The target was a phosphodiesterase from Propionibacteriaceae.

Target sequence: MTRLPLDLSAAIVSSGYFPEFVAATVMQAVDGEDVIASLVHHEATFNAHELHRHITVLVLTPTRFIVAHTDDGDNPSQPQALTTTEAVALRRLKSVALTQVAANPERFGRGARTIAEAWLVVNWGAIRRVEIEPAGCNDPNCDADHGFTAQDLADDLTVRMSVAADGEDAVLNLITFASKLQRVAGL

Starting minibinder sequence: SIWYPKIEEVLQELEREAPNNPEVMELVRIVRRYLQENRGKIPEINLQLLYQYLAKVLFEVRKQ

This is the structural model for those sequences.
């Protein structure tokens, strides 16, 4: 019988967001592989008059990068949760970018924590929105047909954390996860 | 609760940093209304998550 590592399962339980369901879907996706690294990020958005909670679980195995995202679904008259799990073979990852924002960069490395924020961007070529826009100019006297341009404007995954919002340990965990993902995927 | 003062502080920062942004000013207004209408009924974890969201909005505002 294969179980999730204790630190991953404890992070899911401590979130308090459907922890049995989330753990079960993550365990199914991991499918008995070793867990090299994991990250649990419980967050919310606020719109209209409501707080909308969701949880993102990232898992790195020897062969795959796994993203499990759970939220309440769209039916307010029936309580339910929706989990989407995507497993990406490591060889298919196209980019892993980690951005870090230093507070007081002139004092960096002098014993105090100086990384205030970090975010991880991962791309692998999932289905993405492509915006097609007219290629043009702002010259009102121009009547030339400039054709169209197309841009892939969305990243497949972005996870952002700050010391102010998430705490120092969360930012360190994100940096550590991102570094391990880059190393193991060869990126 | 430690989250109510933290939330009010970030709302004031948003007002100070983006006073002419109608989307930000509307967000500040609806968050204050939400807190007032639901006083005493909001779990601590939801207050923490609301603060985290507002802090992310403030970060985006400061990038501009």
């Amino acid at each position: 019988m294969t179980r999730l590592p204790l630190d991953l399962s404890a992070a899911i339980v401590s979130s308090g967001y459907f922890p049995e369901f989330v753990a079960a879907t993550v365990m199914q996706a991991v499918d008995g592989e070793d867990v090299i690294a994991s990250l649990v990020h419980h967050e919310a958005t606020f719109n209209a008059h409501e707080l909308h909670r969701h949880i993102t679980v990232l898992v790195l195995t020897p062969t795959r990068f796994i993203v499990a995202h759970t939220d309440d679904g769209d039916n307010p008259s029936q309580p339910q949760a929706l989990t989407t799990t995507e497993a990406v073979a490591l060889r298919r990852l196209k980019s892993v970018a980690l951005t870090q924002v230093a507070a007081n960069p002139e004092r960096f490395g002098r014993g105090a924590r100086t990384i205030a924020e970090a975010w991880l961007v991962v791309n692998w070529g999932a289905i993405r929105r492509v915006e097609i826009e007219p290629a043009g100019c702002n010259d009102p006297n121009c009547d030339a047909d400039h054709g169209f341009t197309a841009q892939d404007l969305a990243d497949d995954l972005t996870v952002r954390m700050s010391v102010a919002a998430d705490g120092e340990d969360a930012v360190l965990n994100l940096i550590t996860f991102a570094s391990k993902l880059q190393r193991v995927a060869g990126l | 609760s430690i989250w109510y003062p933290k939330i009010e502080e970030v709302l004031q920062e948003l007002e100070r940093e983006a006073p002419n942004n109608p989307e930000v000013m509307e967000l500040v207004r609806i968050v204050r209304r939400y807190l007032q209408e639901n006083r005493g009924k909001i779990p601590e974890i939801n207050l923490q998550l609301l603060y985290q969201y507002l802090a992310k909005v403030l970060f985006e505002v400061r990038k501009q």

All structures and outcomes described here were computed from models of the binding interface, and none was measured.

The first design combined N46R and L49S in helix 3 of the binder and ranked far worse than the starting sequence. Originally, N46 lay against target L51, and L49 fitted among target H42, E43, A44 and R53. The variant could not be placed reliably on the target, so its contacts were unknown. Serine was probably too small and polar to fill the leucine's site, although the arginine may also have contributed. The starting design remained the parent sequence, the best so far and the basis for further substitutions.

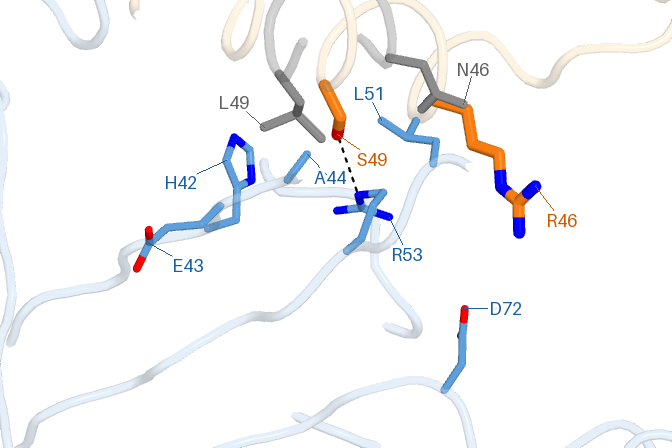
Binder substitutions L49S and N46R are shown near target H42, E43, A44, L51 and R53, with old side chains in gray, new ones in orange and target residues in blue. The close-ups each come from a single predicted structure, whose polar contacts are dashed; the text counts only contacts that most of the models share.

E60Q, further along helix 3, left predicted binding about the same. E60 had formed a salt bridge with target R160, whereas the neutral glutamine made no persistent contact. That ion pair therefore appeared to contribute little, and the parent sequence was retained.

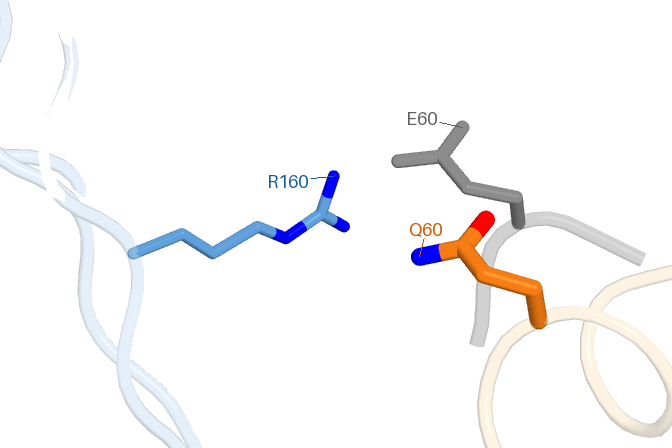
Binder substitution E60Q is shown beside target R160.

A design with I45V and F59A, both in helix 3, ranked about level with the parent sequence and was not adopted. Binder position 45 only grazed the target with either side chain. Alanine removed the packing of F59 against target E117, the bridge from binder E60 to target R160 was lost, and binder I30 shifted from target A48 to H49. An aromatic ring beside an acidic residue apparently offered little worth preserving.

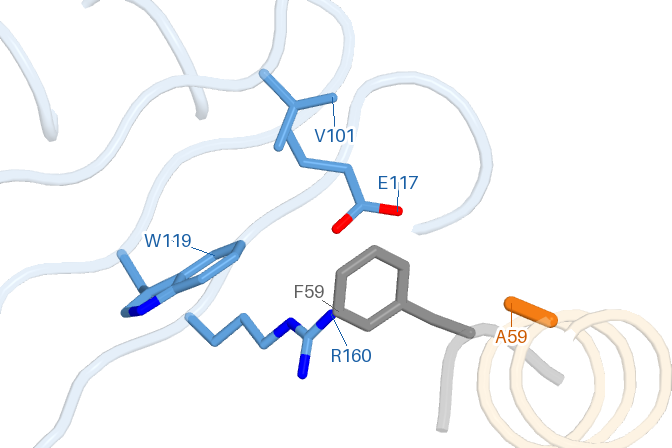
Binder substitution F59A is shown with target V101, E117, W119 and R160.

Together, Y53N and K56Y in helix 3 were predicted to weaken binding greatly. In the parent sequence, Y53 lay across target A44, T45 and F46, and K56 formed a salt bridge with target E43. No dependable binding arrangement emerged for the variant, which was discarded. It had given up both a broad packing surface and a complementary charge, and the two effects could not be separated.

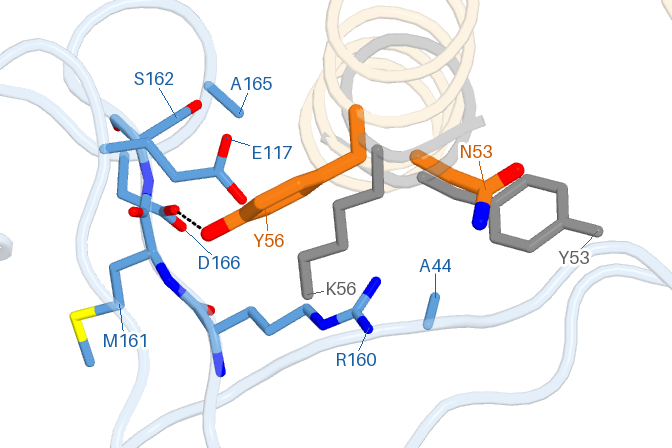
Binder substitutions K56Y and Y53N are shown with target residues including A44, R160, A165 and D166.

The helix 2 substitutions I30F and V31M were predicted to destabilize the complex and were not kept. I30 and V31 had both rested on target F46, with I30 also reaching target A48. The variant's position on the target was uncertain, so crowding of that phenylalanine by the larger side chains was only a possible explanation.

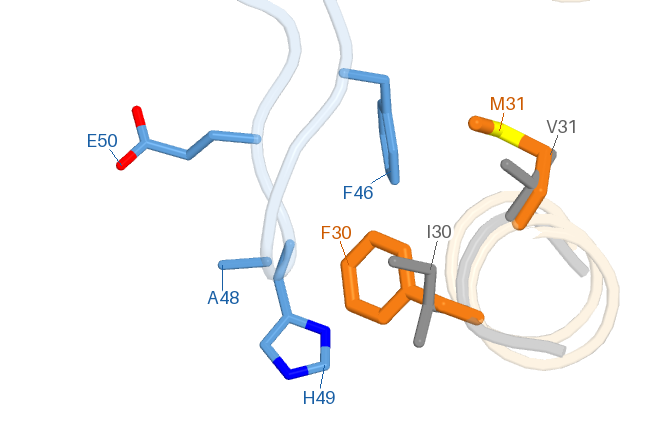
The I30F and V31M variant is laid onto the pose of the parent sequence, beside target F46, A48, H49 and E50.

The design carrying R33E in helix 2 and F59E in helix 3 was predicted to bind better. R33 had only brushed target H49, whereas E33 formed a hydrogen bond with it. E59 exchanged the ring's packing on target E117 for a hydrogen bond to target S162, despite bringing two negative charges close together. Binder K56 also gained a salt bridge with target D166, and binder I30 moved from target A48 to H49. The added polar contacts plausibly outweighed the repulsion, though neither substitution was tested alone. This design became the parent sequence.

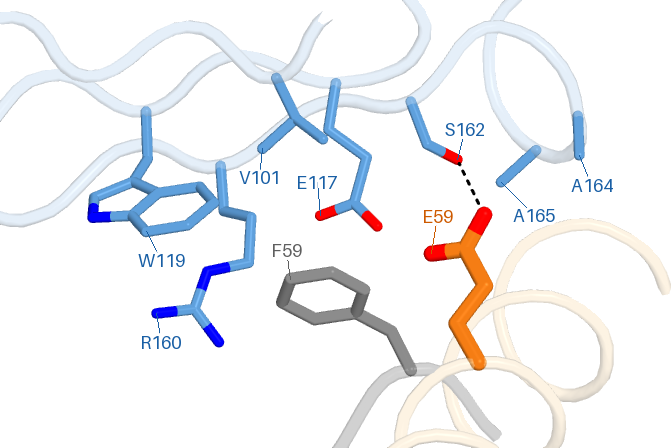
Binder substitution F59E is shown with target residues including E117, R160 and S162.

Combining V31G in helix 2 with L49Y and Y53F in helix 3 gave a design that ranked worse. Glycine lost most of the valine's contact with target F46. Y49 kept the leucine's partners and added a hydrogen bond to the backbone of target S15, while F53 still covered target A44, T45 and F46. Helix 2 even gained contacts through L27, I30 and Y34. The contacts thus gave no clear explanation, although glycine may have cost both packing and helix stability. The parent sequence was unchanged.

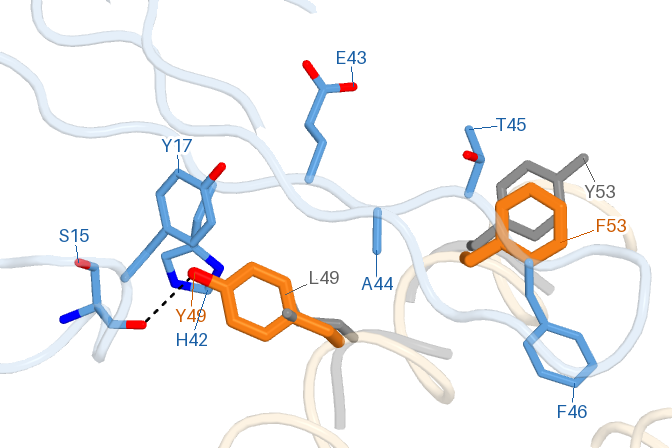
Binder substitutions L49Y and Y53F are shown with target S15, Y17 and the stretch from H42 to F46.

Y51R, a single substitution in helix 3, was predicted to strengthen binding. The tyrosine had scarcely reached target A164, but the arginine formed hydrogen bonds to the backbone of target A164 and A165. Its long side chain carries several hydrogen bond donors, which likely suited the carbonyl groups of this helical segment. Binder N46 gained a hydrogen bond to target R53, and binder Q52 bonded to the backbone of target H42 and packed against target A165. Salt bridges from binder K56 to target D166 and from binder E60 to target R160 were lost. Y51R was carried forward.

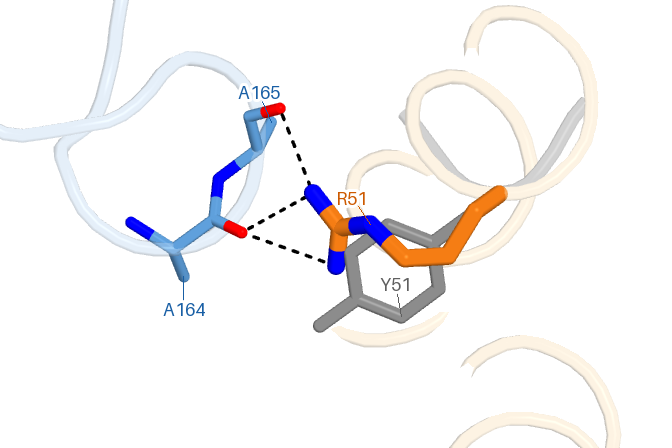
Binder substitution Y51R is shown beside target A164 and A165.

With Y53N and E59N in helix 3, the binder was predicted to bind worse than the new parent sequence. N53 formed a hydrogen bond to the backbone of target A44 and still touched target T45, but no longer packed against target A44 or F46. N59 bonded to target E117 instead of S162, removing the repulsion. Both designs containing Y53N had now ranked lower, consistent with a need for a large side chain there, although each included another substitution. Neither change was kept.

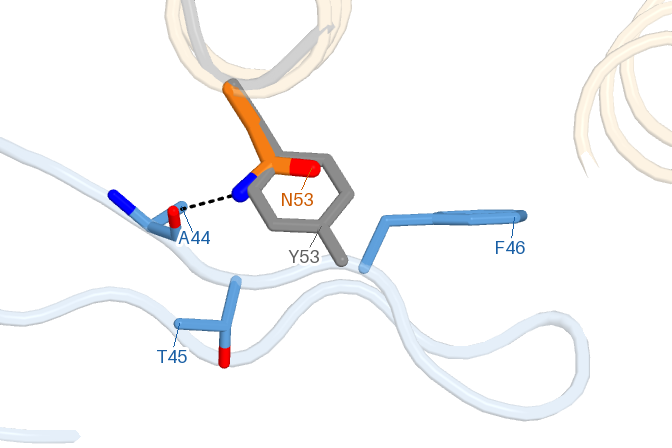
Binder substitution Y53N is shown with target A44, T45 and F46.

I30G in helix 2, together with A55V and K63R in helix 3, was predicted to stabilize the complex. G30 largely withdrew from target F46 and H49, while binder L27 came into contact with target F46. V55 extended the alanine's packing from target A165 to A164 as well. R63, like the lysine in the parent sequence, formed a salt bridge with target E117 while lying near the positive target R160. Binder K56 gained hydrogen bonds to target H41 and, through its own backbone, to target R160, while binder Q52 lost its bond to target H42. A closer fit of helix 3 may have been responsible, but no single substitution could be credited. All three entered the parent sequence.

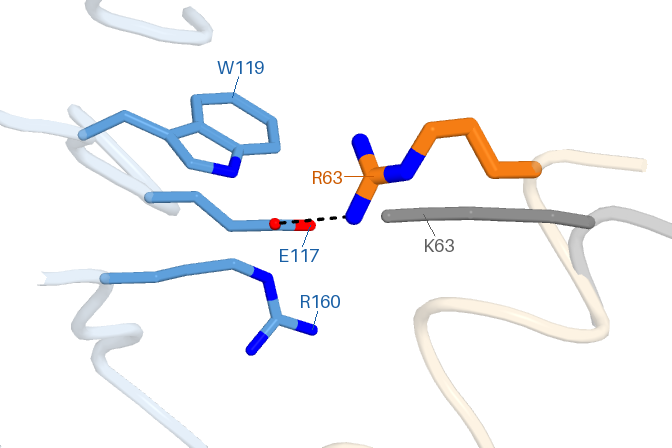
Binder substitution K63R is shown with target E117, W119 and R160.

L49F alone ranked worse, and the leucine was retained. The phenylalanine still lay against target H42, E43 and R53, but lost the contact with target A44. This suggested that the site depended on shape as well as hydrophobicity, with a branched aliphatic side chain reaching a surface that the flat ring missed.

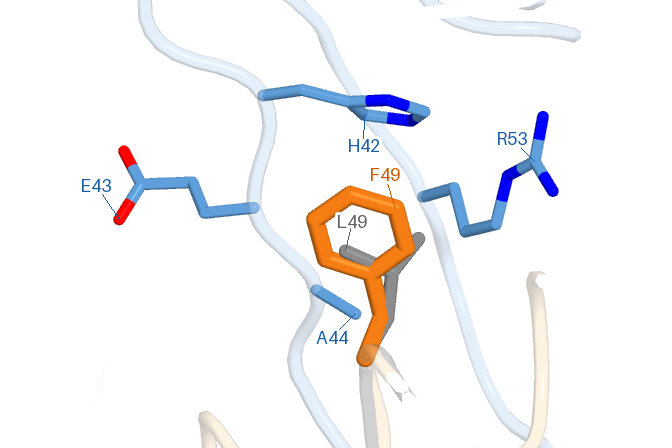
Binder substitution L49F is shown among target H42, E43, A44 and R53.

The helix 3 pair L50V and Y53W was predicted to weaken binding. The shorter V50 kept its contact with target L51 but no longer reached target F46, and W53 covered the same target residues as the tyrosine. Binder L27 also left target F46, and binder E33 lost its hydrogen bond to target H49, although binder Q52 regained one to target H42. Looser packing around target F46 was a likely cause, and the design was set aside.

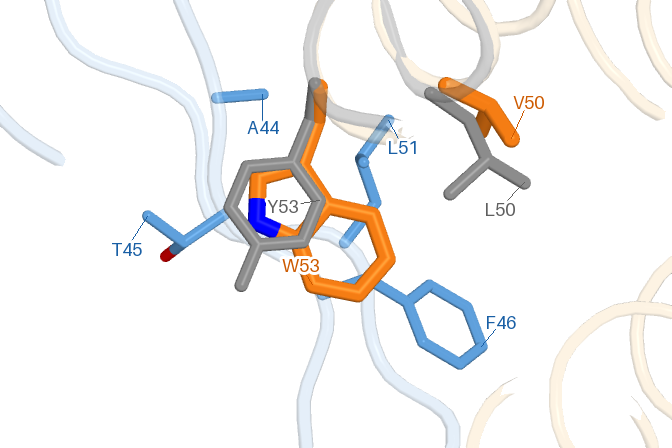
Binder substitutions Y53W and L50V are shown with target A44, T45, F46 and L51.

N46D and K56R in helix 3 made no appreciable difference to predicted binding. D46 turned the hydrogen bond with target R53 into a salt bridge and stayed against target L51. R56 preserved the lysine's salt bridges with target E43 and D166 and its packing on target A165, but lost its contacts with target H41 and R160. Either both changes were tolerated or a gain offset a loss. The parent sequence stayed as it was.

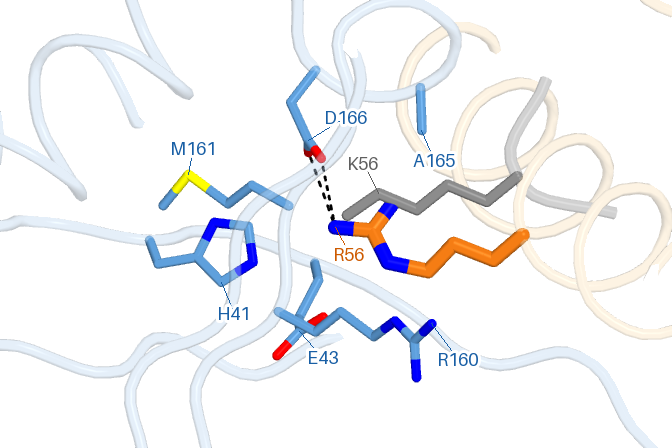
Binder substitution K56R is shown with target residues including H41, E43, R160 and D166.

A design with N46L, E59V and R63T, all in helix 3, was predicted to bind worse and was dropped. L46 rested against target L51 and R53 but could not form the asparagine's hydrogen bond. V59 gave up the hydrogen bond to target S162 and a salt bridge that E59 by then made with target R160. T63 lost the bridge to target E117, and binder K56 lost its hydrogen bonds with target R160. Taken together, the changes suggested that these charged parts of the target favored polar partners of complementary charge.

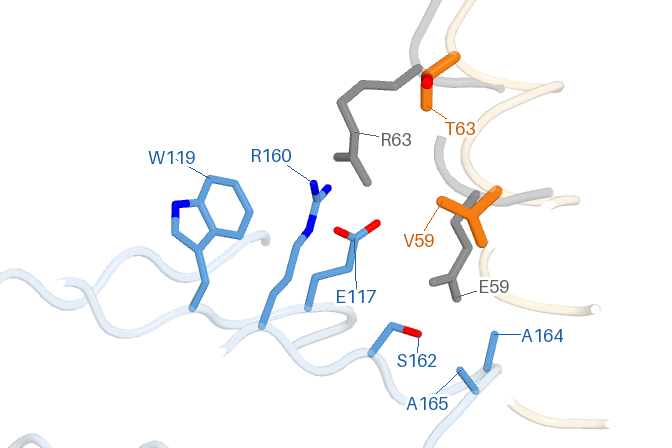
Binder substitutions E59V and R63T are shown with target residues including E117, R160 and S162.

Introducing L49Q, Q52E and K56E into helix 3 was predicted to destabilize the complex severely. Q49 formed hydrogen bonds with target H42 and R53 but lost the packing on target E43 and A44. Q52 had been hydrogen bonded to target D166, and K56 had bridged target E43 and D166. Both positions now placed a negative charge beside that aspartate. Turning attraction into repulsion at this acidic patch probably explained much of the decline, though the loss of leucine may have added to it. The design was not pursued.

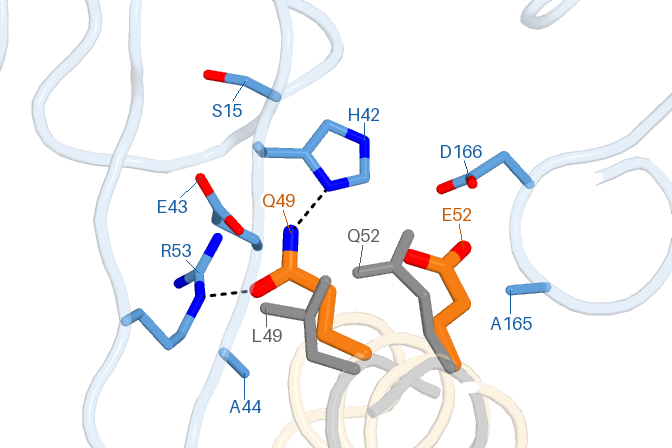
Binder substitutions L49Q and Q52E are shown with target residues including H42, E43, R53 and D166.

R51P, E59M and E60G together ranked worse than the parent sequence, which was kept. Proline removed the arginine's hydrogen bond to the backbone of target A164. M59 lay against target E117 and S162 without the glutamate's polar bonds, while G60 lost only a marginal contact with target R160. Binder K56 also lost its hydrogen bonds with target H41 and R160. Because proline and glycine both disfavor helices, helix 3 itself may have suffered.

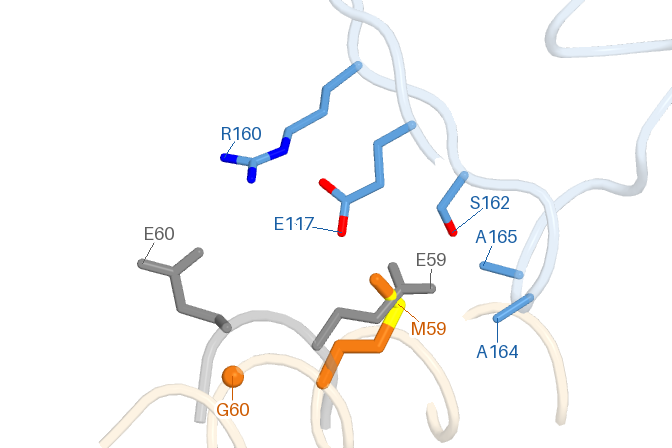
Binder substitutions E59M and E60G are shown with target residues including E117, R160 and S162.

V31F in helix 2 was predicted to weaken binding and was not adopted. F31 contacted target F46 as the valine had, but binder L27 lost its contact with that residue, and binder K56 lost hydrogen bonds to target H41 and R160. New contacts from binder Y34 to target H49 and from binder Q52 to target H42 evidently did not compensate. The bulkier ring may have shifted the binder, in keeping with the lower rank of the earlier design containing V31M.

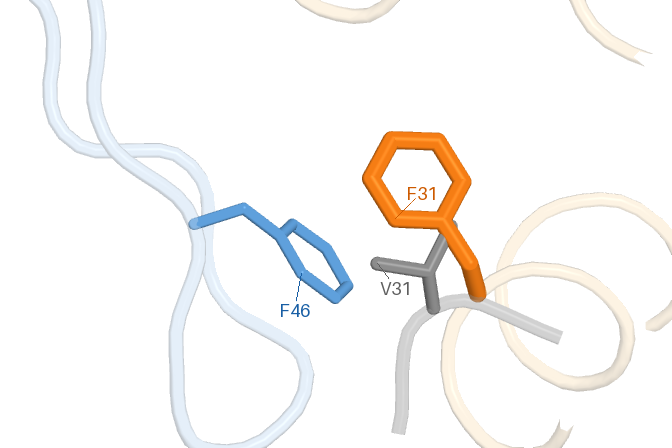
Binder substitution V31F is shown beside target F46.

The best design overall carried I30G, R33E, Y51R, A55V, F59E and K63R. It ranked far better than the starting sequence, and its interface was predicted with confidence.

Final minibinder sequence: SIWYPKIEEVLQELEREAPNNPEVMELVRGVREYLQENRGKIPEINLQLLRQYLVKVLEEVRRQ

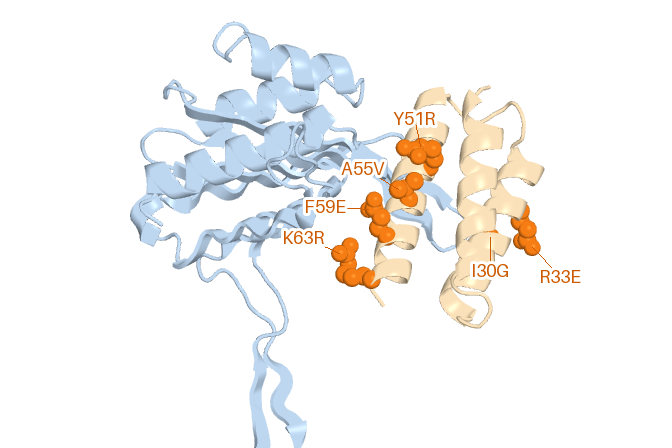
The whole final complex is shown with the target in pale blue, the binder in pale orange and the side chains that differ from the start as orange spheres.

Overall, the predictions favored a binder with a closely fitted hydrophobic patch beside a set of complementary charges. Binder L27, V31, Y34, L50 and Y53 surrounded target F46, with valine preferred at position 31 and a tyrosine retained at 53. Leucine at binder position 49 best suited the site formed by target H42, E43, A44 and R53. A positive side chain at binder position 56 paired with target E43 and D166, supported by a neutral hydrogen bond donor at 52. Target A164 and A165 were met by a small hydrophobic residue at binder position 55 and by arginine at 51, the only substitution to improve predicted binding when tested alone. Around these, binder E33 engaged target H49, binder N46 engaged target R53, binder E59 engaged target R160 and S162, and binder R63 engaged target E117. Binder position 60 appeared to matter little.

The predictions disfavored phenylalanine at binder positions 31 and 49. On the less direct evidence of combined substitutions, they also disfavored acidic residues at 52 and 56, polar replacements at 49, asparagine at 53, a shorter side chain at 50, proline at 51 and removal of the charges at 59 and 63.